# Editing a nanobody against ferredoxin

The target is a bacterial ferredoxin.

Target sequence: MAFVVAEPCIKCKYTDCVEVCPVDCFHEGPNFLVIDPDECIDCTLCEPECPVTAIFREEELPEKWEHYTELNADLSQDWPVITEQKDPPPDADEWAEVEEKYEHLER

Starting nanobody, numbered sequentially along the chain: EVQLVESGGGLVQPGGSLTLSCAASGFTFSTSYMAWYRQAPGKKRELVAYILDDGRTNYMKSVKGRFTISRDNAKNSVYLQMNSLRAEDTAVYYCAAIIISRKEAYWGQGTLVTVSS

A model of the two together, with the target as the first chain:
Amino acid sequence: MAFVVAEPCIKCKYTDCVEVCPVDCFHEGPNFLVIDPDECIDCTLCEPECPVTAIFREEELPEKWEHYTELNADLSQDWPVITEQKDPPPDADEWAEVEEKYEHLER
Amino acid sequence: EVQLVESGGGLVQPGGSLTLSCAASGFTFSTSYMAWYRQAPGKKRELVAYILDDGRTNYMKSVKGRFTISRDNAKNSVYLQMNSLRAEDTAVYYCAAIIISRKEAYWGQGTLVTVSS
Repeated sequence: MAFVVAEPCIKCKYTDCVEVCPVDCFHEGPNFLVIDPDECIDCTLCEPECPVTAIFREEELPEKWEHYTELNADLSQDWPVITEQKDPPPDADEWAEVEEKYEHLER
Repeated sequence: EVQLVESGGGLVQPGGSLTLSCAASGFTFSTSYMAWYRQAPGKKRELVAYILDDGRTNYMKSVKGRFTISRDNAKNSVYLQMNSLRAEDTAVYYCAAIIISRKEAYWGQGTLVTVSS
């Protein structure tokens, strides 16, 4: 079982969660983060760090976002690992409360 | 061998306080992350609080402001001060060590906290 980064992270990418990950299982794309499920150790430390509450335990993921489980696994294979917190995109706060952001995901 | 031994659990009334302690051995304590988790009957184990090797902390929302995690690297110990206890805090509390060099987490045997009038 692993944690999954879901839709609230798209266009926000605050990266607070990256700072506390003990195994560096986060991978970054242009406007989204994903967790490599094979590297995650289920420690939960990242969940309270996310300002937009985008990180969920796989079995607690809202039904509307269940497709993010496979998306995280797939994208983590292609995207580079991120090990240090970075500044979010300059418009992240404008997107923090926006819903239905899947169409805005940049690969 | 990694050993984590919790103590300090017990029965307390709502609004009361308890301090949990965890003595650690068998690994380099000062470079590990330490955490407290809890598990109520019929529920999954959940993170309560963590403290990094540099002293940074965070808490689950329901305990923030009521619980304080701390560590003493000289005594290889981590503590959880629990104030303003509620019935929903009733659980077995587990000390955990996240050993970065091993990429693994280790748990103790747990200590029971019961909040009941």

All structures and binding effects described here, however plausible, are computed predictions and have not been measured.

## Mutant 1

The edit is lysine 103 to methionine, in the binder's CDR3, where the lysine rests against the target's Val23. The mutant scores far below the baseline, which is the starting design, and is dropped.

Met103 still touches Val23, so the contacts do not explain the loss. One possibility is that this acidic target favors the positive charge that methionine lacks.

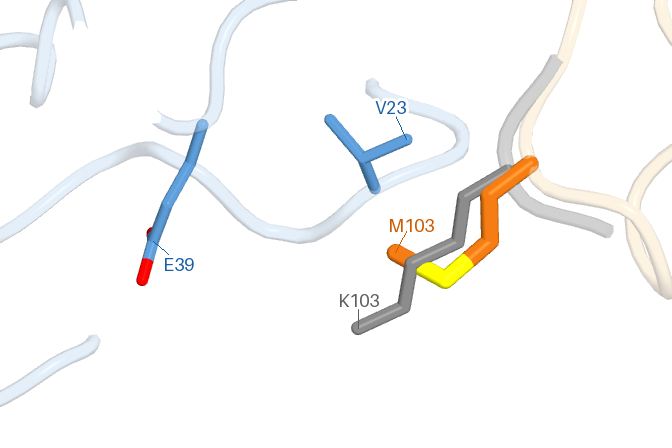
Lysine 103 to methionine, with the old side chain gray, the new one orange, and target residues Val23 and Glu39 blue. Here and below, any dashes link polar atoms that lie close in one sampled model; the text goes by what most predictions agree on, which may be fewer bonds.

## Mutant 2

Two edits come together: tyrosine 50 to glutamate in CDR2 and lysine 103 to tyrosine. Tyr50 lies against the target's Val20 and Leu45 and hydrogen bonds to Glu49, while Lys103 touches Val23. The pair is predicted to impair binding severely and is not kept.

No reliable binding pose emerges. Glutamate would put a negative charge beside Glu49 and uncover nonpolar surface, and position 103 again loses its positive charge. Either edit could be responsible.

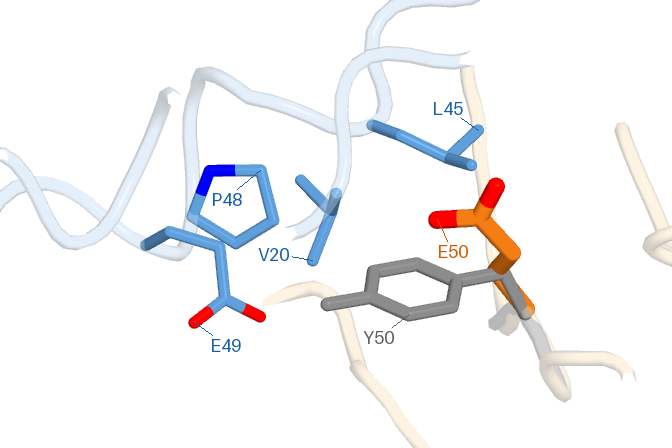
Tyrosine 50 to glutamate, overlaid on the baseline pose near target Val20, Leu45, Pro48 and Glu49.

## Mutant 3

Tyrosine 50 to arginine replaces the ring that contacts the target's Val20, Leu45 and Glu49. It is expected to reduce affinity sharply, so the baseline stands.

The binder cannot be placed with confidence. Arginine could in principle pair with Glu49, but a flexible, charged chain is probably a poor substitute for a ring over Val20 and Leu45.

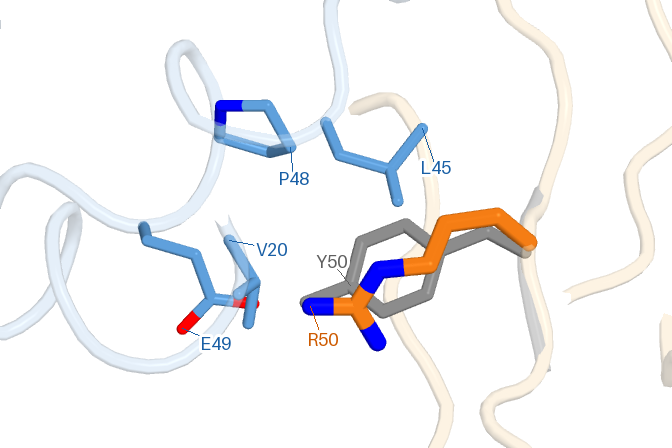
Tyrosine 50 to arginine, overlaid on the baseline pose near target Val20, Leu45, Pro48 and Glu49.

## Mutant 4

In CDR3, alanine 105 to isoleucine enlarges a residue that only grazes the target's Ile41. The edit is predicted to improve binding, and this mutant becomes the baseline.

Ile105 packs against both Ile41 and Cys43. The branched side chain likely buries nonpolar surface that alanine's methyl group is too short to cover.

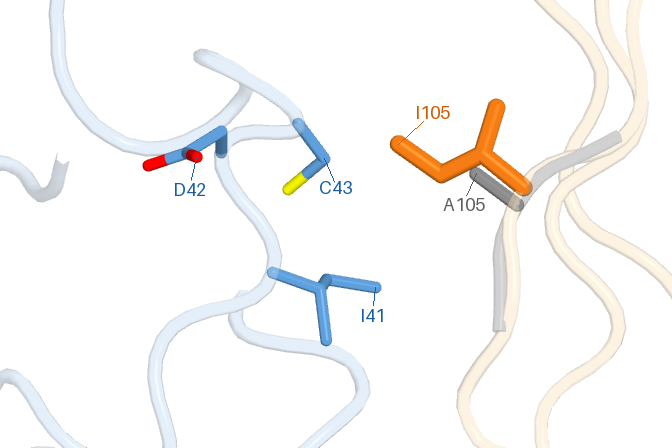
Alanine 105 to isoleucine, with target Ile41, Asp42 and Cys43.

## Mutant 5

The edit is tyrosine 50 to aspartate, at the position that meets the target's Val20, Leu45 and Glu49. By the score, the mutant is far inferior to the baseline, and Tyr50 stays.

The binder adopts a different pose, in which Asp50 hydrogen bonds to the target's Thr44. A short acid presumably suits neither the nonpolar patch nor the charge of Glu49, making the earlier arrangement hard to hold.

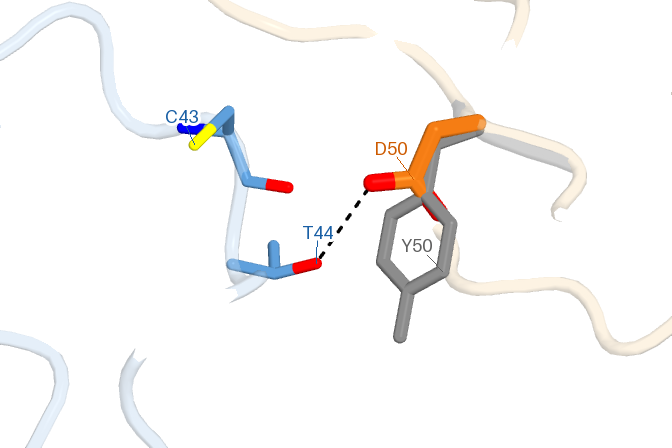
Tyrosine 50 to aspartate near target Cys43 and Thr44, with the old binder overlaid on the new pose.

## Mutant 6

This mutant combines isoleucine 98 to tyrosine with isoleucine 105 to tryptophan, both in CDR3. Ile98 sits against the target's Pro22 and Leu45, and Ile105 against Ile41 and Cys43. Together the edits are expected to hurt badly, and neither is carried forward.

The pose shifts. Tyr98 now meets Ile41, while Trp105 touches Cys43 and hydrogen bonds to the backbone of Ile41. The binder's Tyr33 leaves Pro22 and Leu45 for Ile41, its Leu47 trades Thr44 for Cys43, and its Tyr50 gains a hydrogen bond to the backbone of Val20. One or both new rings may be too bulky for the original fit.

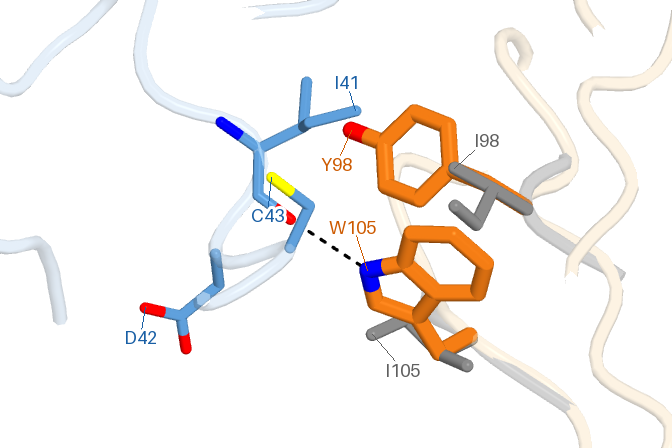
Isoleucine 105 to tryptophan and isoleucine 98 to tyrosine near target Ile41, Asp42 and Cys43, with the old binder overlaid on the new pose.

## Mutant 7

Serine 32 to alanine in CDR1 accompanies lysine 103 to arginine. Ser32 has no lasting contact with the target, and Lys103 leans on the target's Val23. The mutant scores about level with the baseline, which is retained.

Ala32 also makes no consistent contact. Arg103 keeps the packing against Val23 and adds a hydrogen bond to its backbone, without evident benefit to the pair.

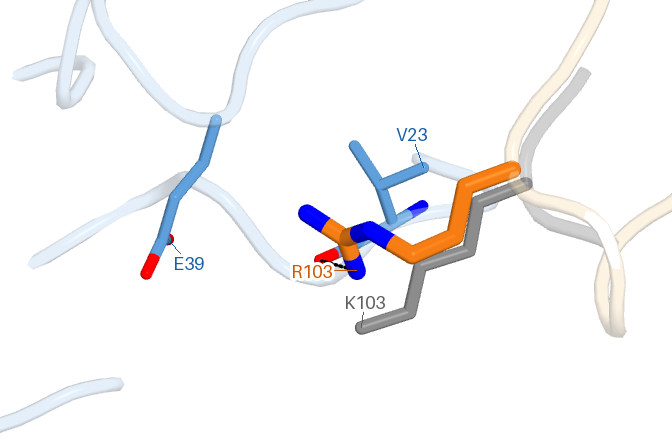
Lysine 103 to arginine, with target Val23 and Glu39.

## Mutant 8

Asparagine 58 to aspartate alters a CDR2 residue that hydrogen bonds to the target's Glu49. The edit is predicted to impair binding greatly and is discarded.

The modelled pose is too uncertain to read contacts from. Aspartate has nearly the shape of asparagine, but it replaces a hydrogen bond donor with a negative charge, which probably repels Glu49.

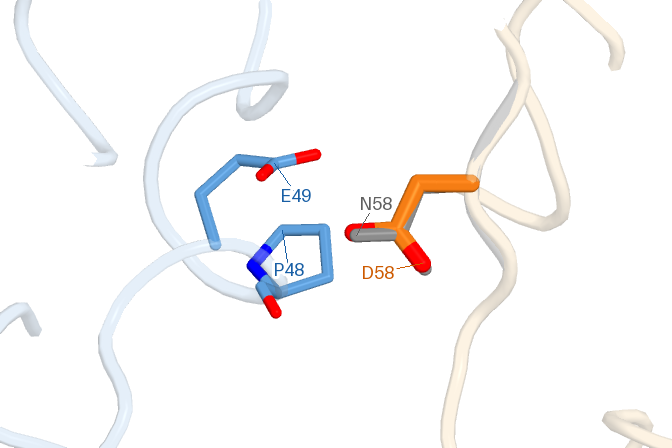
Asparagine 58 to aspartate, overlaid on the baseline pose near target Pro48 and Glu49.

## Mutant 9

The edits are tyrosine 50 to alanine and tyrosine 59 to phenylalanine, both in CDR2. Tyr50 engages the target's Val20, Leu45 and Glu49, whereas Tyr59 only brushes Pro48. This mutant scores far below the baseline, and both tyrosines remain.

Neither new residue holds a contact with the target. Losing the ring at 50 is the likelier cause, given how much it touches, but the two effects are not separated here.

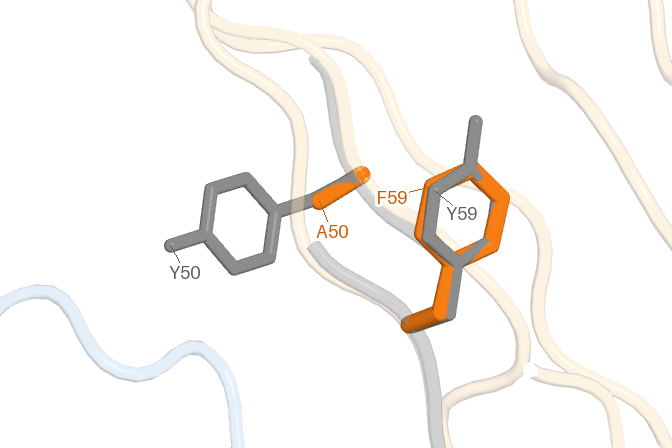
Tyrosine 50 to alanine and tyrosine 59 to phenylalanine, with the old binder overlaid on the new pose.

## Mutant 10

Lysine 103 to arginine now comes alone, at the contact with the target's Val23. Affinity is expected to stay about the same, and the baseline keeps its lysine.

Arg103 again lies against Val23 and hydrogen bonds to its backbone. Since arginine is tolerated and methionine is not, positive charge seems to matter more here than the extra bond.

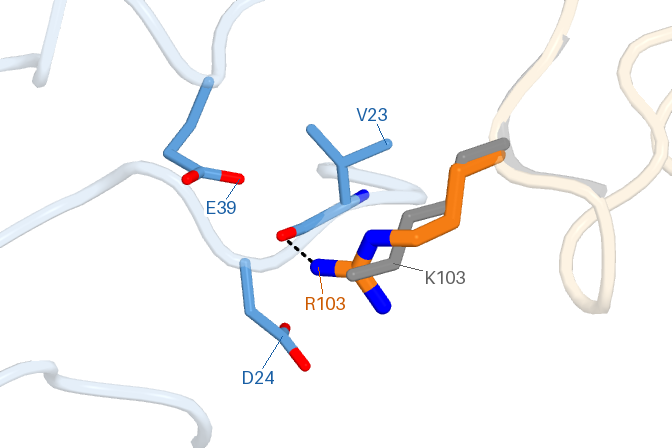
Lysine 103 to arginine, with target Val23, Asp24 and Glu39.

## Mutant 11

Asparagine 58 to tyrosine puts a ring in place of the amide that bonds to the target's Glu49. The edit is expected to reduce affinity and is not adopted.

Tyr58 rests on the target's Pro48, but the bond to Glu49 is gone, and the binder's Leu47 loses touch with Thr44. The new packing apparently does not repay those losses.

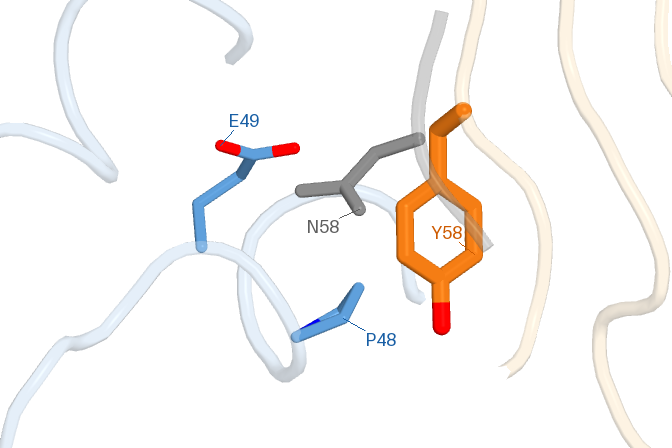
Asparagine 58 to tyrosine, with target Pro48 and Glu49.

## Mutant 12

Isoleucine 100 to valine shortens a CDR3 side chain that touches the target's Pro22. By the score, the mutant is roughly equal to the baseline, which does not change.

Val100 still reaches Pro22, suggesting that isoleucine's extra carbon adds little to this contact.

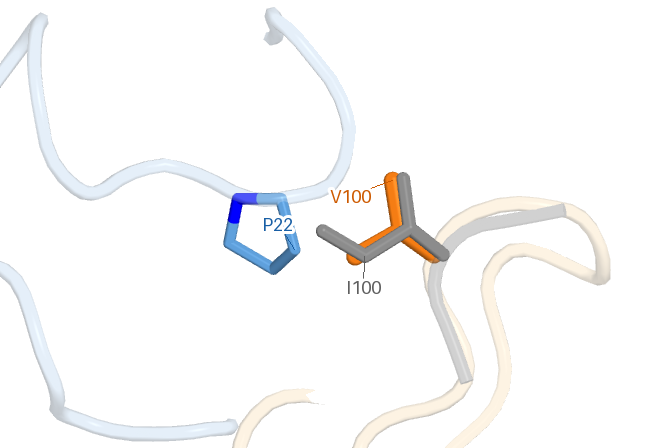
Isoleucine 100 to valine, with target Pro22.

## Mutant 13

Arginine 56 to proline in CDR2 is paired with isoleucine 98 to histidine. Arg56 forms a salt bridge with the target's Glu19, and Ile98 covers Pro22 and Leu45. The combination is expected to hurt a great deal and is set aside.

No dependable pose is found. Proline removes a positive charge and may distort the loop, while histidine brings a polar ring to a nonpolar patch. Their shares of the loss are unknown.

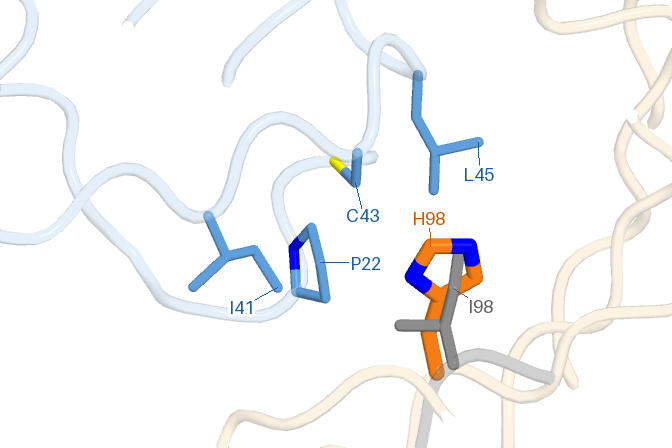
Isoleucine 98 to histidine, with target Pro22, Ile41, Cys43 and Leu45.

## Mutant 14

The edits are tyrosine 50 to phenylalanine and isoleucine 100 to leucine. Tyr50 covers the target's Val20 and Leu45 and hydrogen bonds to Glu49, while Ile100 meets Pro22. The mutant scores above the baseline and replaces it, so both edits join Ile105.

Phe50 keeps Val20 and Leu45 and now packs against Glu49 without a hydrogen bond. Leu100 stays on Pro22. The ring at 50 thus appears to matter more than its hydroxyl, although the gain could come from either edit.

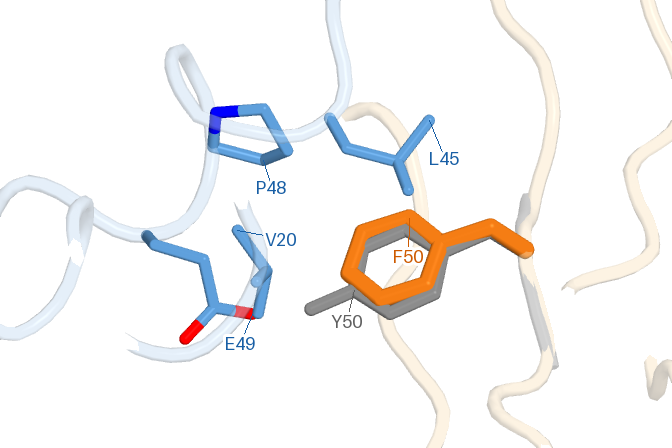
Tyrosine 50 to phenylalanine, with target Val20, Leu45, Pro48 and Glu49.

## Mutant 15

Asparagine 58 to valine comes with isoleucine 98 to valine. In the current baseline, Asn58 touches the target's Pro48 and hydrogen bonds both to that residue's backbone and to Glu49. Ile98 spans Pro22 and Leu45. These edits are predicted to impair binding strongly, and neither is kept.

Val58 touches Pro48 and Glu49, but its side chain cannot hydrogen bond. Val98 holds Pro22 and falls short of Leu45. The binder's Tyr33 also loses Pro22, and its Phe50 loses Glu49. Lost polar bonds and looser packing may both contribute.

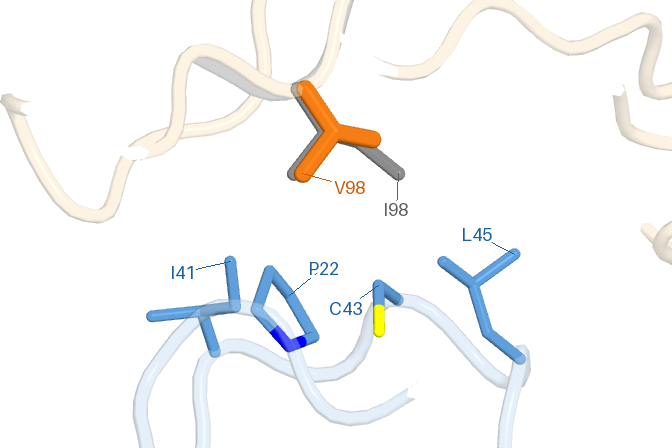
Isoleucine 98 to valine, with target Pro22, Ile41, Cys43 and Leu45.

## Mutant 16

CDR2 receives aspartate 54 to lysine and arginine 56 to lysine. Asp54 has no stable target contact, and in this baseline Arg56 only skims the target's Glu19 and Val20. The pair is expected to enhance affinity, and both edits enter the baseline.

Lys56 lies along Glu19 and Val20 and forms a salt bridge with Glu49. The binder's Leu52 gains contact with Val20, while its Tyr33 loses Leu45. Lys54 makes no steady contact, though reversing the charge there may favor an acidic target from a distance. Neither edit can be credited alone.

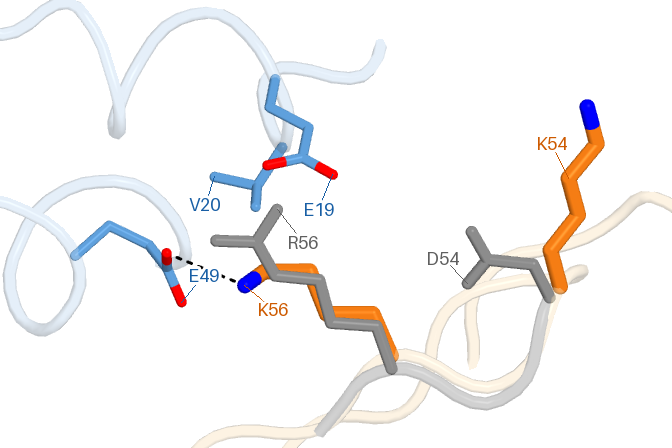
Arginine 56 to lysine and aspartate 54 to lysine, with target Glu19, Val20 and Glu49.

## Mutant 17

Phenylalanine 50 to tryptophan enlarges the ring that sits against the target's Val20, Leu45 and Glu49. The mutant is far inferior by the score, so Phe50 stays.

Trp50 touches Leu45, Pro48 and Glu49 and hydrogen bonds to Glu49, but it leaves Val20. The binder's Leu52 and Lys56 lose Val20 too, and its Leu47 loses Pro48. In exchange, Tyr33 regains Leu45 and Lys56 forms a salt bridge with Glu19. The larger ring probably disrupts the packing around Val20 at a cost these gains cannot offset.

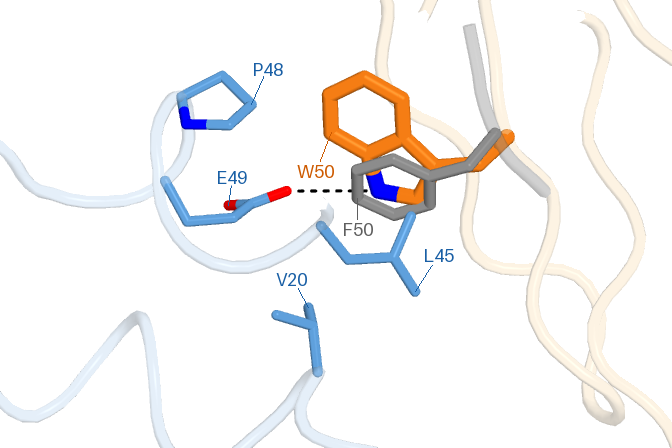
Phenylalanine 50 to tryptophan, with target Val20, Leu45, Pro48 and Glu49.

## The resulting design

Mutant 16 is the best overall and scores far above the starting nanobody, with a confidently predicted interface. It carries tyrosine 50 to phenylalanine, aspartate 54 to lysine, arginine 56 to lysine, isoleucine 100 to leucine and alanine 105 to isoleucine.

Final sequence: EVQLVESGGGLVQPGGSLTLSCAASGFTFSTSYMAWYRQAPGKKRELVAFILDKGKTNYMKSVKGRFTISRDNAKNSVYLQMNSLRAEDTAVYYCAAIILSRKEIYWGQGTLVTVSS

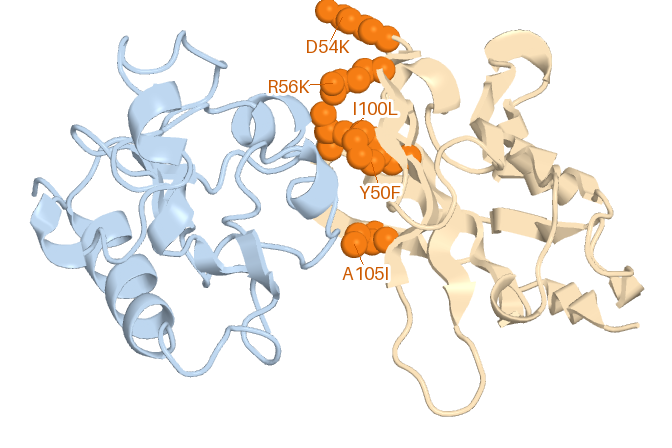
The whole final complex, with the target pale blue, the binder pale orange and the side chains that differ from the start as orange spheres.

## What this target wants

The predictions favor nonpolar side chains of closely matched size over the target's Val20, Pro22, Ile41, Cys43 and Leu45. Binder position 50 does best with a single aromatic ring, phenylalanine or tyrosine. Isoleucine at 105 reaches Ile41 and Cys43 and is the only gain traced to an individual edit. Position 100 accepts isoleucine, valine or leucine against Pro22. Ile98 bridges Pro22 and Leu45 and seems worth keeping, though its replacements all come with other edits.

Around this patch, the predictions favor hydrogen bond donors and positive charge: asparagine at 58 facing Glu49, lysine or arginine at 103 beside Val23, and lysines at 54 and 56, judged as a pair. Unedited binder residues complete the modelled interface, with Tyr33 on Pro22, Leu52 on Val20, Tyr37 bonded to the backbone of Cys43, Lys44 paired with Glu59, and Leu47 across Thr44, Leu45 and Pro48.

The predictions disfavor acidic side chains facing Glu49, a charged, tiny or oversized residue at 50, and loss of the amide at 58 or the charge at 103. Large rings placed together at 98 and 105 also fare poorly. On this surface, a new hydrogen bond is not expected to make up for disturbed nonpolar packing.